# Side-chain swaps in a minibinder against a clostridial methyltransferase

The binder covers a patch of β-strands and adjoining loops near the N-terminus of methylated-DNA–protein-cysteine methyltransferase from Clostridia. This surface has a largely nonpolar center with charged side chains at its edges.

Target sequence: MPNKALFLTFYPSPIGRLTVVTTGEKLCRLAFPGEEHEGIMSDLKRKLPGTTINVDEGGSTCREIINQLDEYFSGSRFSFTIPMELYGTPFQLTVWSALREIPYGTTLSYGDIAEKIGRPKAARAVGQAVGRNPLGIIIPCHRVIGKNGQLIGFGGGLKIKEWLLNFEAKHVKTRQTSTGK

Starting binder: MSRRERIRKELEKIFKEVEPLITKNFDPRSPQARRLYRLMLLSIAEDSEESLRRILRDARALYREVRRAARRQ

Here is the predicted structure of the unmutated complex.
């Protein structure tokens, strides 16, 4: 019974310590500050029983992920090309796929996502799936807001959500002033 | 409770006290922040009492350094 090896490291960021877990080249978890590492590891072990967990002190197993995060937080990266390995219900996977289509510096409502996935009356269930997003920032759950613009529900807390939205709003102008799109 | 469990409980307490001080007073990529994150990762990776005692000693030293630096600011 071969089992996957998971690699754990921490990423220092302007919003605090991010937790990064990979299967080598594929990103499995990116968690915001305040989520305890034991809770994250317990959840992953439940989803992937028999998996070994290894620490990666230097981040060598995830250098491309770290590089793209560095570029994002410098304001020079507007989308990610990181391979992902996602574990969720079919509904969750559908919602997370729809979130990935929200452009940098823009927002959609929970109702907009519900319509987009063909479930227009499922906005509350969409909100629950958004809140269980395993890859913060990479799958842009922070770009989903309430119908009237209110910030609702976010795994990393509303201060982090607001920070990310303001950060993207500031830097989307830099992209628009370059020599084209 | 075993000796290792006592050390791990003490490390958890120290990390909960140190991390906010570092976040408030140092750059996220500072040597202090990188030392903290390294010690946290080592505490997850290491299981011998000897290694955990070394990590605890180093965590206490970092805490003292960070407290001194915070008072100067």
């Amino acid at each position: 019974m071969p089992n996957k090896a998971l690699f754990l490291t921490f990423y220092p960021s302007p919003i605090g310590r991010l937790t990064v877990v990979t299967t080598g080249e594929k990103l499995c978890r990116l968690a915001f500050p305040g989520e305890e590492h034991e809770g994250i590891m317990s959840d992953l072990k439940r989803k992937l029983p028999g998996t070994t967990i290894n620490v990666d002190e230097g981040g060598s197993t995830c250098r491309e992920i770290i590089n793209q995060l560095d570029e994002y937080f410098s304001g020079s990266r507007f989308s990610f090309t990181i391979p992902m390995e996602l574990y969720g219900t079919p509904f969750q996977l559908t919602v997370w796929s729809a979130l990935r289509e929200i452009p940098y510096g823009t927002t959609l409502s929970y109702g907009d996502i519900a319509e987009k996935i063909g479930r227009p009356k499922a906005a509350r269930a969409v909100g629950q799936a958004v809140g269980r997003n395993p890859l913060g920032i990479i799958i842009p759950c922070h770009r989903v807001i309430g119908k009237n613009g209110q910030l609702i529900g976010f795994g990393g807390g509303l201060k982090i959500k607001e920070w990310l939205l303001n950060f993207e709003a500031k830097h989307v102008k830099t992209r628009q002033t370059s020599t084209g799109k | 409770m075993s000796r290792r469990e006592r050390i791990r409980k003490e490390l958890e307490k120290i990390f909960k006290e140190v991390e906010p001080l570092i976040t408030k007073n140092f750059d996220p990529r500072s040597p202090q922040a990188r030392r903290l994150y390294r010690l946290m990762l080592l505490s997850i990776a290491e299981d011998s009492e000897e290694s955990l005692r070394r990590i605890l000693r180093d965590a206490r030293a970092l805490y003292r350094e960070v407290r001194r630096a915070a008072r100067r600011q």

The center is formed by target strand residues L8, T9, F10 and V55, with P12 in a neighboring loop. Binder helix 2 lies across it, presenting Y37, M40, L41, I44 and A45. At the edges, binder E19 forms a salt bridge with target R17, and binder R38 forms another with target E57.

All structures and changes in binding described here come from computation, not experiment. Each variant is built on and compared with the incumbent, the best design so far, and swaps always refer to binder positions.

## 1. I44T

Binder I44, in helix 2, rests against target L8, F10 and H37. With threonine in its place, predicted affinity is lower, and the starting design remains the incumbent. T44 keeps the contact with target H37 but loses L8 and F10. The smaller, more polar side chain probably covers these hydrophobic strand residues too poorly.

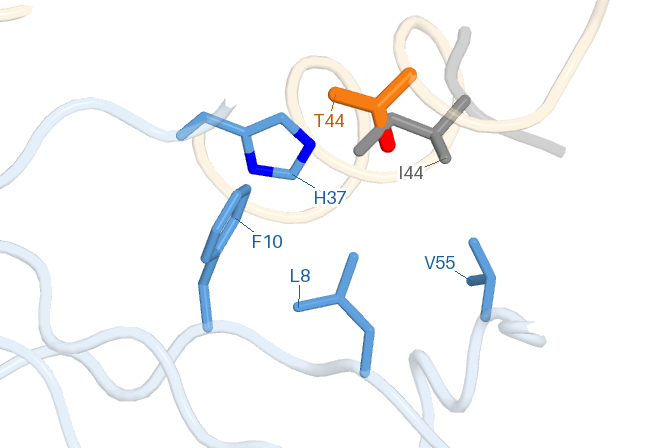
I44T is shown beside target L8, F10, H37 and V55, with the old side chain in gray, the new one in orange and target residues in blue. Dashes in these pictures mark polar contacts in a single prediction; the text follows the consensus of the predictions, so the two can differ.

## 2. Y37R+A45S

Both swaps fall in helix 2, where Y37 lies against target F10, P12 and R17, and A45 meets target V55. The pair is computed to be strongly unfavorable and is dropped. No reliable bound arrangement emerges. Replacing an aromatic ring with a positive charge beside target R17 is a plausible cause, although the serine may contribute.

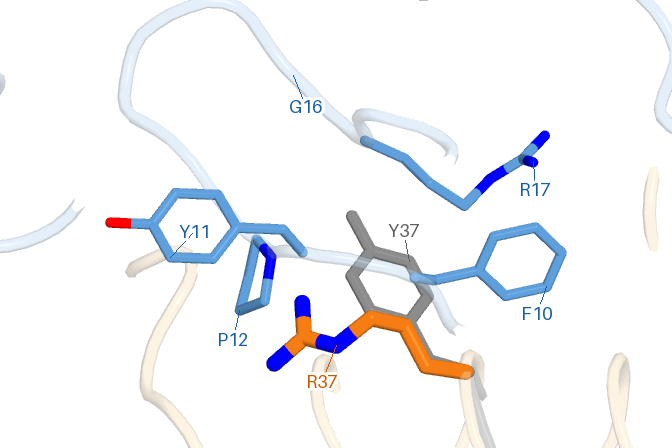
Y37R is overlaid on the earlier design's pose, among target F10, Y11, P12, G16 and R17.

## 3. T23F

Binder T23, in helix 1, has no persistent contact with the target. Phenylalanine here is expected to enhance affinity, and this variant becomes the incumbent. F23 just grazes target P14. The larger ring may extend nonpolar coverage toward that loop, though so light a contact is only a partial explanation.

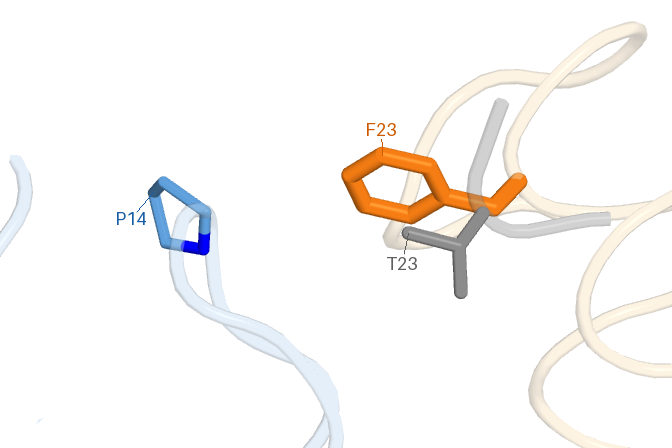
T23F is shown next to target P14.

## 4. R34P+Y37K

In helix 2, R34 brushes target P12, while Y37 covers target F10, P12 and R17. Predicted affinity is lower with proline and lysine at these positions, so neither is kept.

The binder shifts on the surface. K37 now lies against target E57 and hydrogen-bonds to its backbone, P34 lightly touches the same residue, and binder R4 and R8 form salt bridges with target E38. These polar contacts apparently fail to replace the tyrosine's packing, and proline may also disturb the helix.

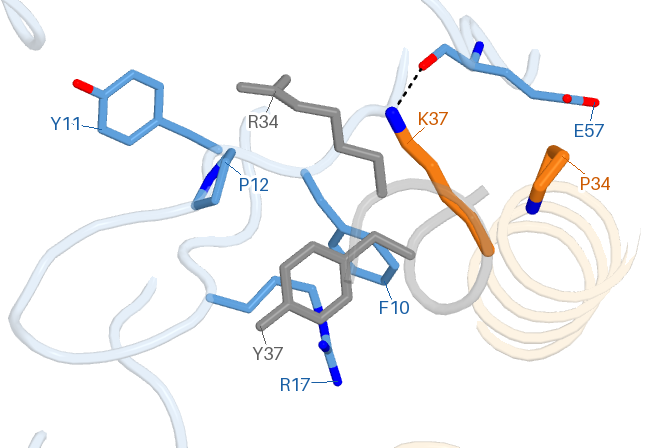
Y37K and R34P appear with target F10, Y11, P12, R17 and E57.

## 5. E19A+P28A

Binder E19, in helix 1, pairs with target R17, and loop residue P28 skims target P12 and S13. Changing both to alanine is expected to reduce affinity greatly, and the incumbent stands. The variant cannot be placed on the target with confidence. Alanine cannot form the salt bridge, and removing proline may loosen the loop, but the two effects are not separable here.

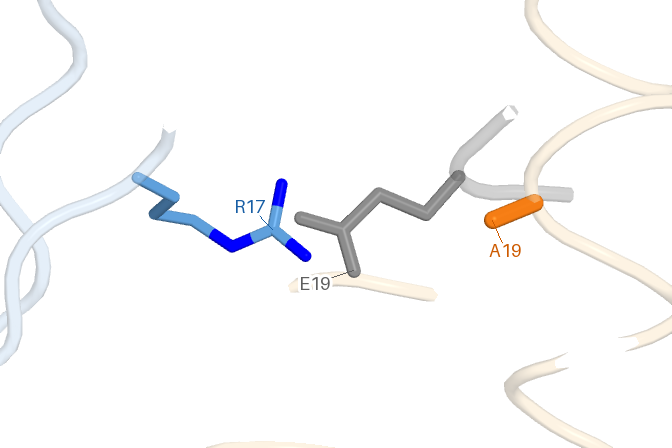
E19A is shown with target R17.

## 6. E12K+K24A

Neither E12 nor K24, both in binder helix 1, touches the target consistently. The double swap is computed to be favorable and joins T23F in the incumbent. K12 makes a glancing contact with target E36, while A24 still has no steady partner. Reversing the charge near an acidic residue may improve the electrostatics, but neither swap can be credited alone.

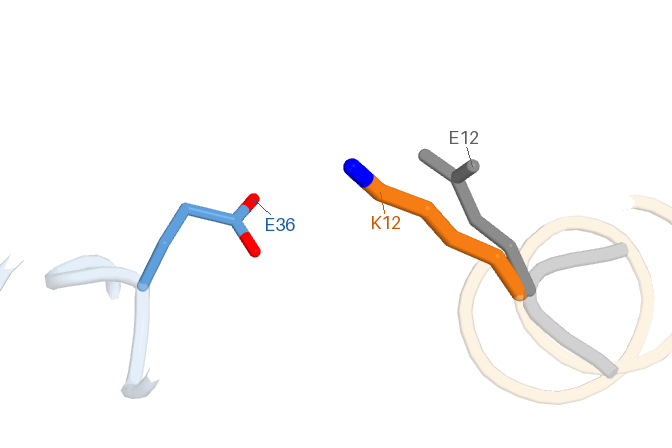
E12K is shown with target E36.

## 7. R34L+L42Q

In the incumbent's helix 2, R34 sits against target P12 and L42 against target E57. Predicted affinity is higher with leucine and glutamine, and both are carried forward.

Each new side chain keeps its predecessor's partner, while binder R29 loses contact with target S13 and binder L41 with target L8. The gain may come from better chemical matching at either site: leucine suits the nonpolar proline ring, and glutamine suits an acidic neighbor.

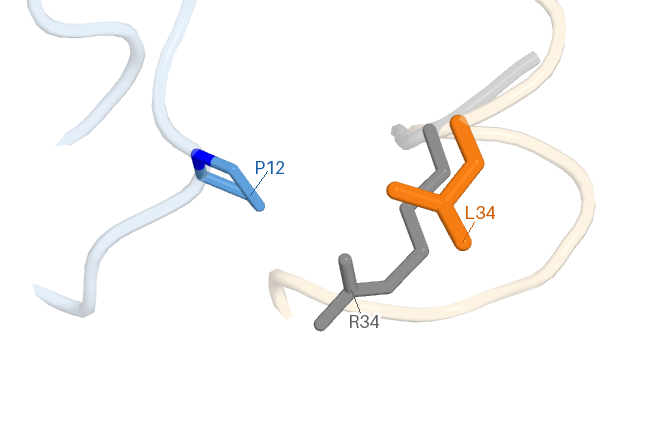
R34L is shown beside target P12.

## 8. L34Y

The newly introduced L34, which contacts target P12, changes to tyrosine. This swap is expected to reduce affinity, so leucine stays. Y34 still meets target P12 and binder E19 adds packing against target R17, but binder P28 loses target S13. The bulkier ring may alter how the nearby binder loop sits.

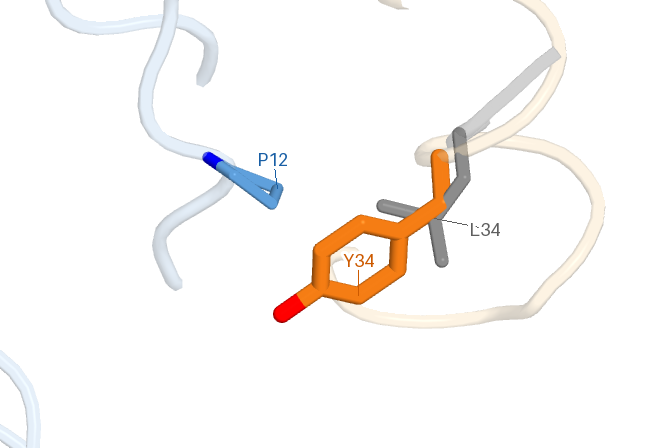
L34Y is shown beside target P12.

## 9. E19H+L41I

Binder E19 forms the salt bridge to target R17, and L41 sits at the center of the patch against target T9, F10, V55 and E57. With histidine and isoleucine, predicted affinity is much lower, and the variant is discarded. Its binding geometry is uncertain. Histidine lacks the negative charge that complements arginine, and β-branched isoleucine may fit the strands less well than leucine; either could be responsible.

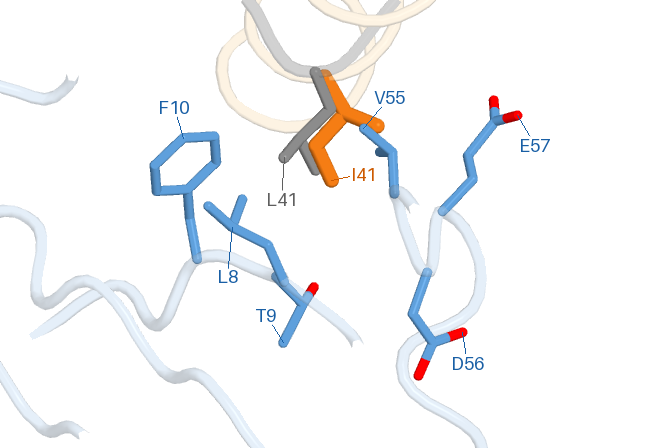
L41I appears among target L8, T9, F10, V55, D56 and E57.

## 10. L41V

Here L41 changes alone, so that valine faces the site formed by target T9, F10, V55 and E57. The swap is computed to be highly unfavorable, and leucine is retained.

V41 touches target L8, F10 and V55 but no longer T9 or E57. Binder I44 gains target L8, yet both I44 and A45 lose target V55, and binder P28 loses target S13. The shorter side chain appears to unsettle packing well beyond its own position.

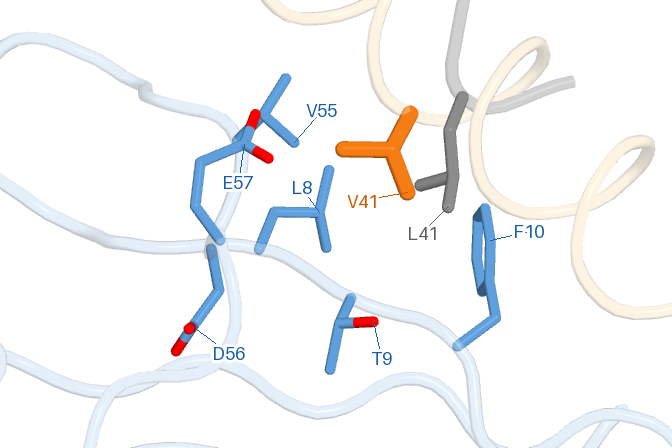
L41V appears among target L8, T9, F10, V55, D56 and E57.

## 11. A45I

Binder A45 presents its methyl group to target V55. Predicted affinity is lower with isoleucine, leaving the incumbent unchanged. I45 meets the same valine, so the contacts do not explain the result. One possibility is that the helix approaches the strand too closely here to accommodate a large, branched side chain.

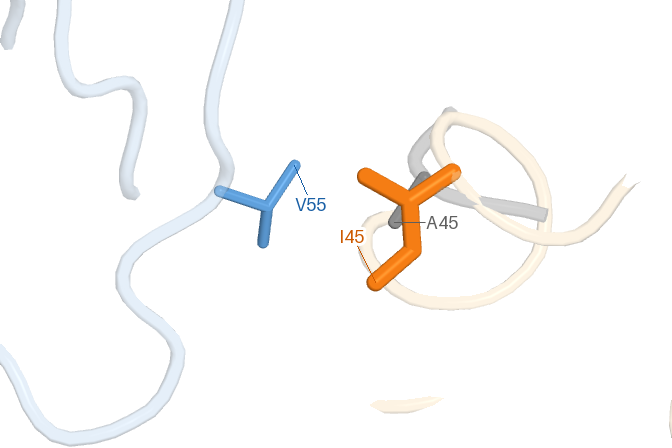
A45I is shown with target V55.

## 12. P28T+L41R

Binder P28 now rests on target S13 and P14, and L41 on target T9, F10, V55 and E57. Introducing threonine and arginine is expected to reduce affinity sharply, and neither is adopted.

T28 retains only target S13, and R41 keeps target T9, F10 and V55 but loses E57 despite their opposite charges. Binder E19 adds packing against target R17, and binder R29 gains a hydrogen bond to the backbone of target P12. A charge in the nonpolar center, a more flexible loop, or both probably outweigh those additions.

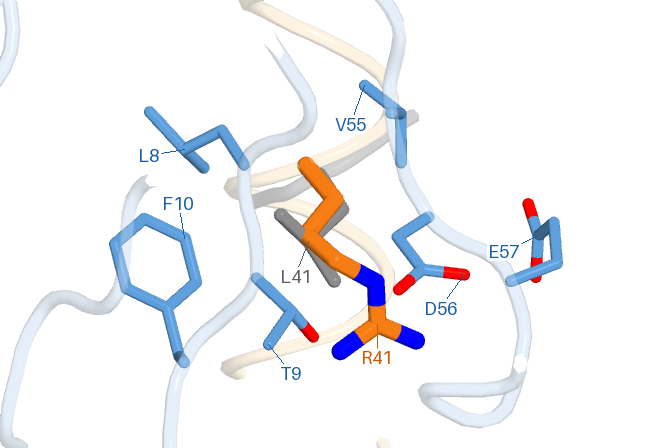
L41R appears among target L8, T9, F10, V55, D56 and E57.

## 13. L41N

Asparagine, similar in outline to leucine but polar, replaces L41 over target T9, F10, V55 and E57. Predicted affinity is far lower, and the incumbent holds. No well-defined complex is obtained. Since this swap is made alone, it suggests that the position needs a hydrophobic side chain, as an amide would be costly to bury here.

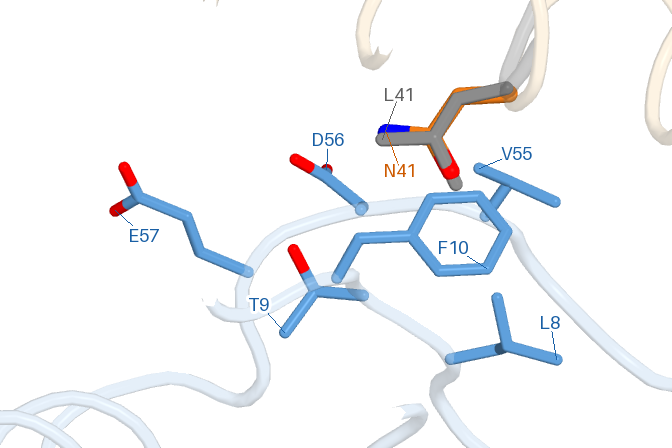
L41N appears among target L8, T9, F10, V55, D56 and E57.

## 14. Y37R+Q42R

In the incumbent, Y37 lies on target F10, P12 and R17 and hydrogen-bonds to the R17 backbone, while Q42 contacts target E57. Arginine at both positions is computed to be strongly unfavorable and is not carried forward.

R37 trades the tyrosine's contacts for hydrogen bonds to target T9 and the backbones of F10 and E57. R42 only grazes target E57, and binder E46 comes close to that like-charged residue. Lost aromatic packing and acidic repulsion may both contribute.

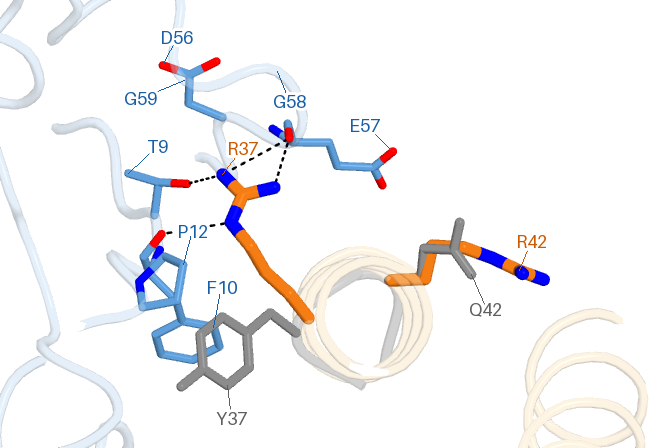
Y37R and Q42R appear with target T9, F10, P12, D56, E57, G58 and G59.

## 15. R29F+M40N

Binder loop residue R29 hydrogen-bonds to target Y11, leans on P12 and forms a salt bridge with D70. M40, in binder helix 2, contacts target F10 and R17. Together the swaps are expected to reduce affinity greatly, and both are rejected.

F29 spreads over target P12, S13 and P14 without arginine's polar bonds, and N40 keeps only target F10. Binder P28 also loses target S13, and binder I44 loses target F10. The penalty could reflect the missing polar anchor, thinner hydrophobic packing, or both.

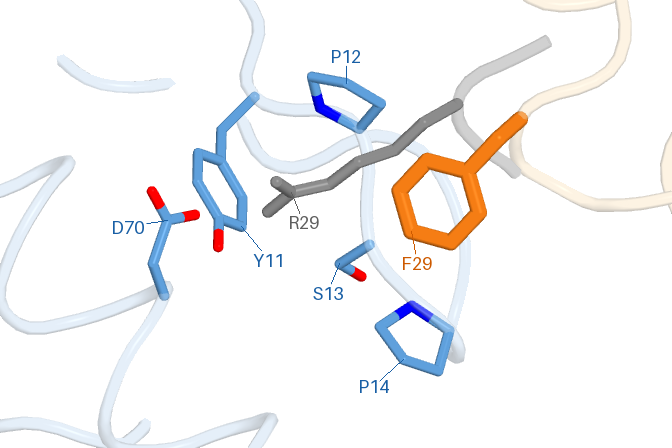
R29F is shown with target Y11, P12, S13, P14 and D70.

## 16. L34Y+L41Y

Tyrosines replace L34, which touches target P12, and L41, which touches target T9, F10, V55 and E57. Predicted affinity is much lower, so both leucines remain. The model finds no dependable placement for the binder. Because L34Y alone carries a smaller penalty, L41Y likely adds to it, perhaps by crowding the center of the interface.

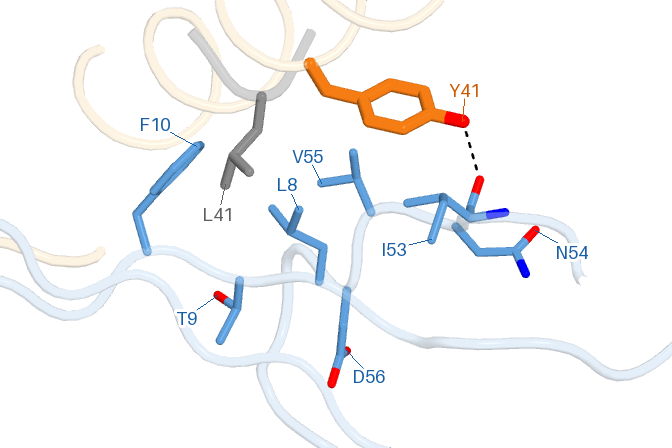
L41Y appears among target L8, T9, F10, I53, N54, V55 and D56.

## 17. Y37R+A45V

This variant changes Y37, which spans target F10, P12 and R17, and A45, which faces target V55. The combination is computed to be highly unfavorable and does not displace the incumbent.

The binder moves, leaving R37 in faint contact with target F10, P12 and E57, and V45 against target I53 and V55. Binder R8 pairs with target E38, and binder L41 and I44 reach target L8. However, binder F23, P28 and R29 lose their respective contacts with target G16, S13 and Y11. As in the other variants lacking Y37, the missing ring is a likely cause, though its removal is never tested alone.

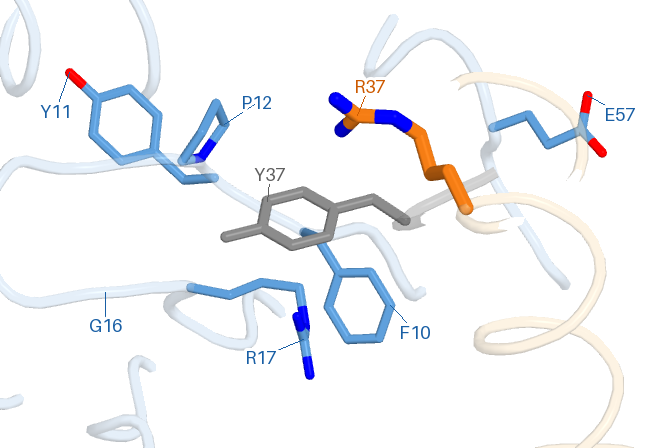
Y37R is shown with target F10, Y11, P12, G16, R17 and E57.

## The best design and what the target favors

Best design: MSRRERIRKELKKIFKEVEPLIFANFDPRSPQALRLYRLMLQSIAEDSEESLRRILRDARALYREVRRAARRQ

This design, variant 7, carries E12K+T23F+K24A+R34L+L42Q. Its predicted affinity is much higher than that of the starting binder, and its interface is modelled with confidence.

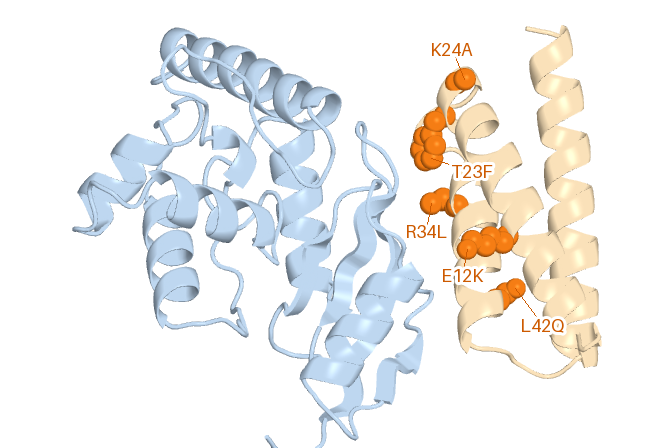
The final complex is shown with the target in pale blue, the binder in pale orange and the side chains that differ from the start as orange spheres.

The predictions favor a closely fitted hydrophobic face on binder helix 2. The clearest preference is for leucine at 41, over target T9, F10, V55 and E57. Isoleucine at 44 covers target F10, H37, M41 and V55, and a small alanine at 45 suits target V55. Tyrosine at 37 and methionine at 40 both span target F10 and R17, although their support comes only from combined swaps.

Around this core, the predictions favor nonpolar groups along the target loop: binder F23 ends up against target G16, P28 against target S13 and P14, and L34 against target P12. Polar partners face the charged rim, with binder E19 at target R17, R29 at target D70 and Y11, and Q42 at target E57. Among these outer positions, only 23 and 34 are tested individually.

The models disfavor shortening L41 or making it polar, threonine at 44, and added bulk at 34 or 45. Variants that put a positive charge at 37 or 41, or remove the salt bridge at 19 or 29, also have lower predicted affinity, even when new polar contacts form elsewhere.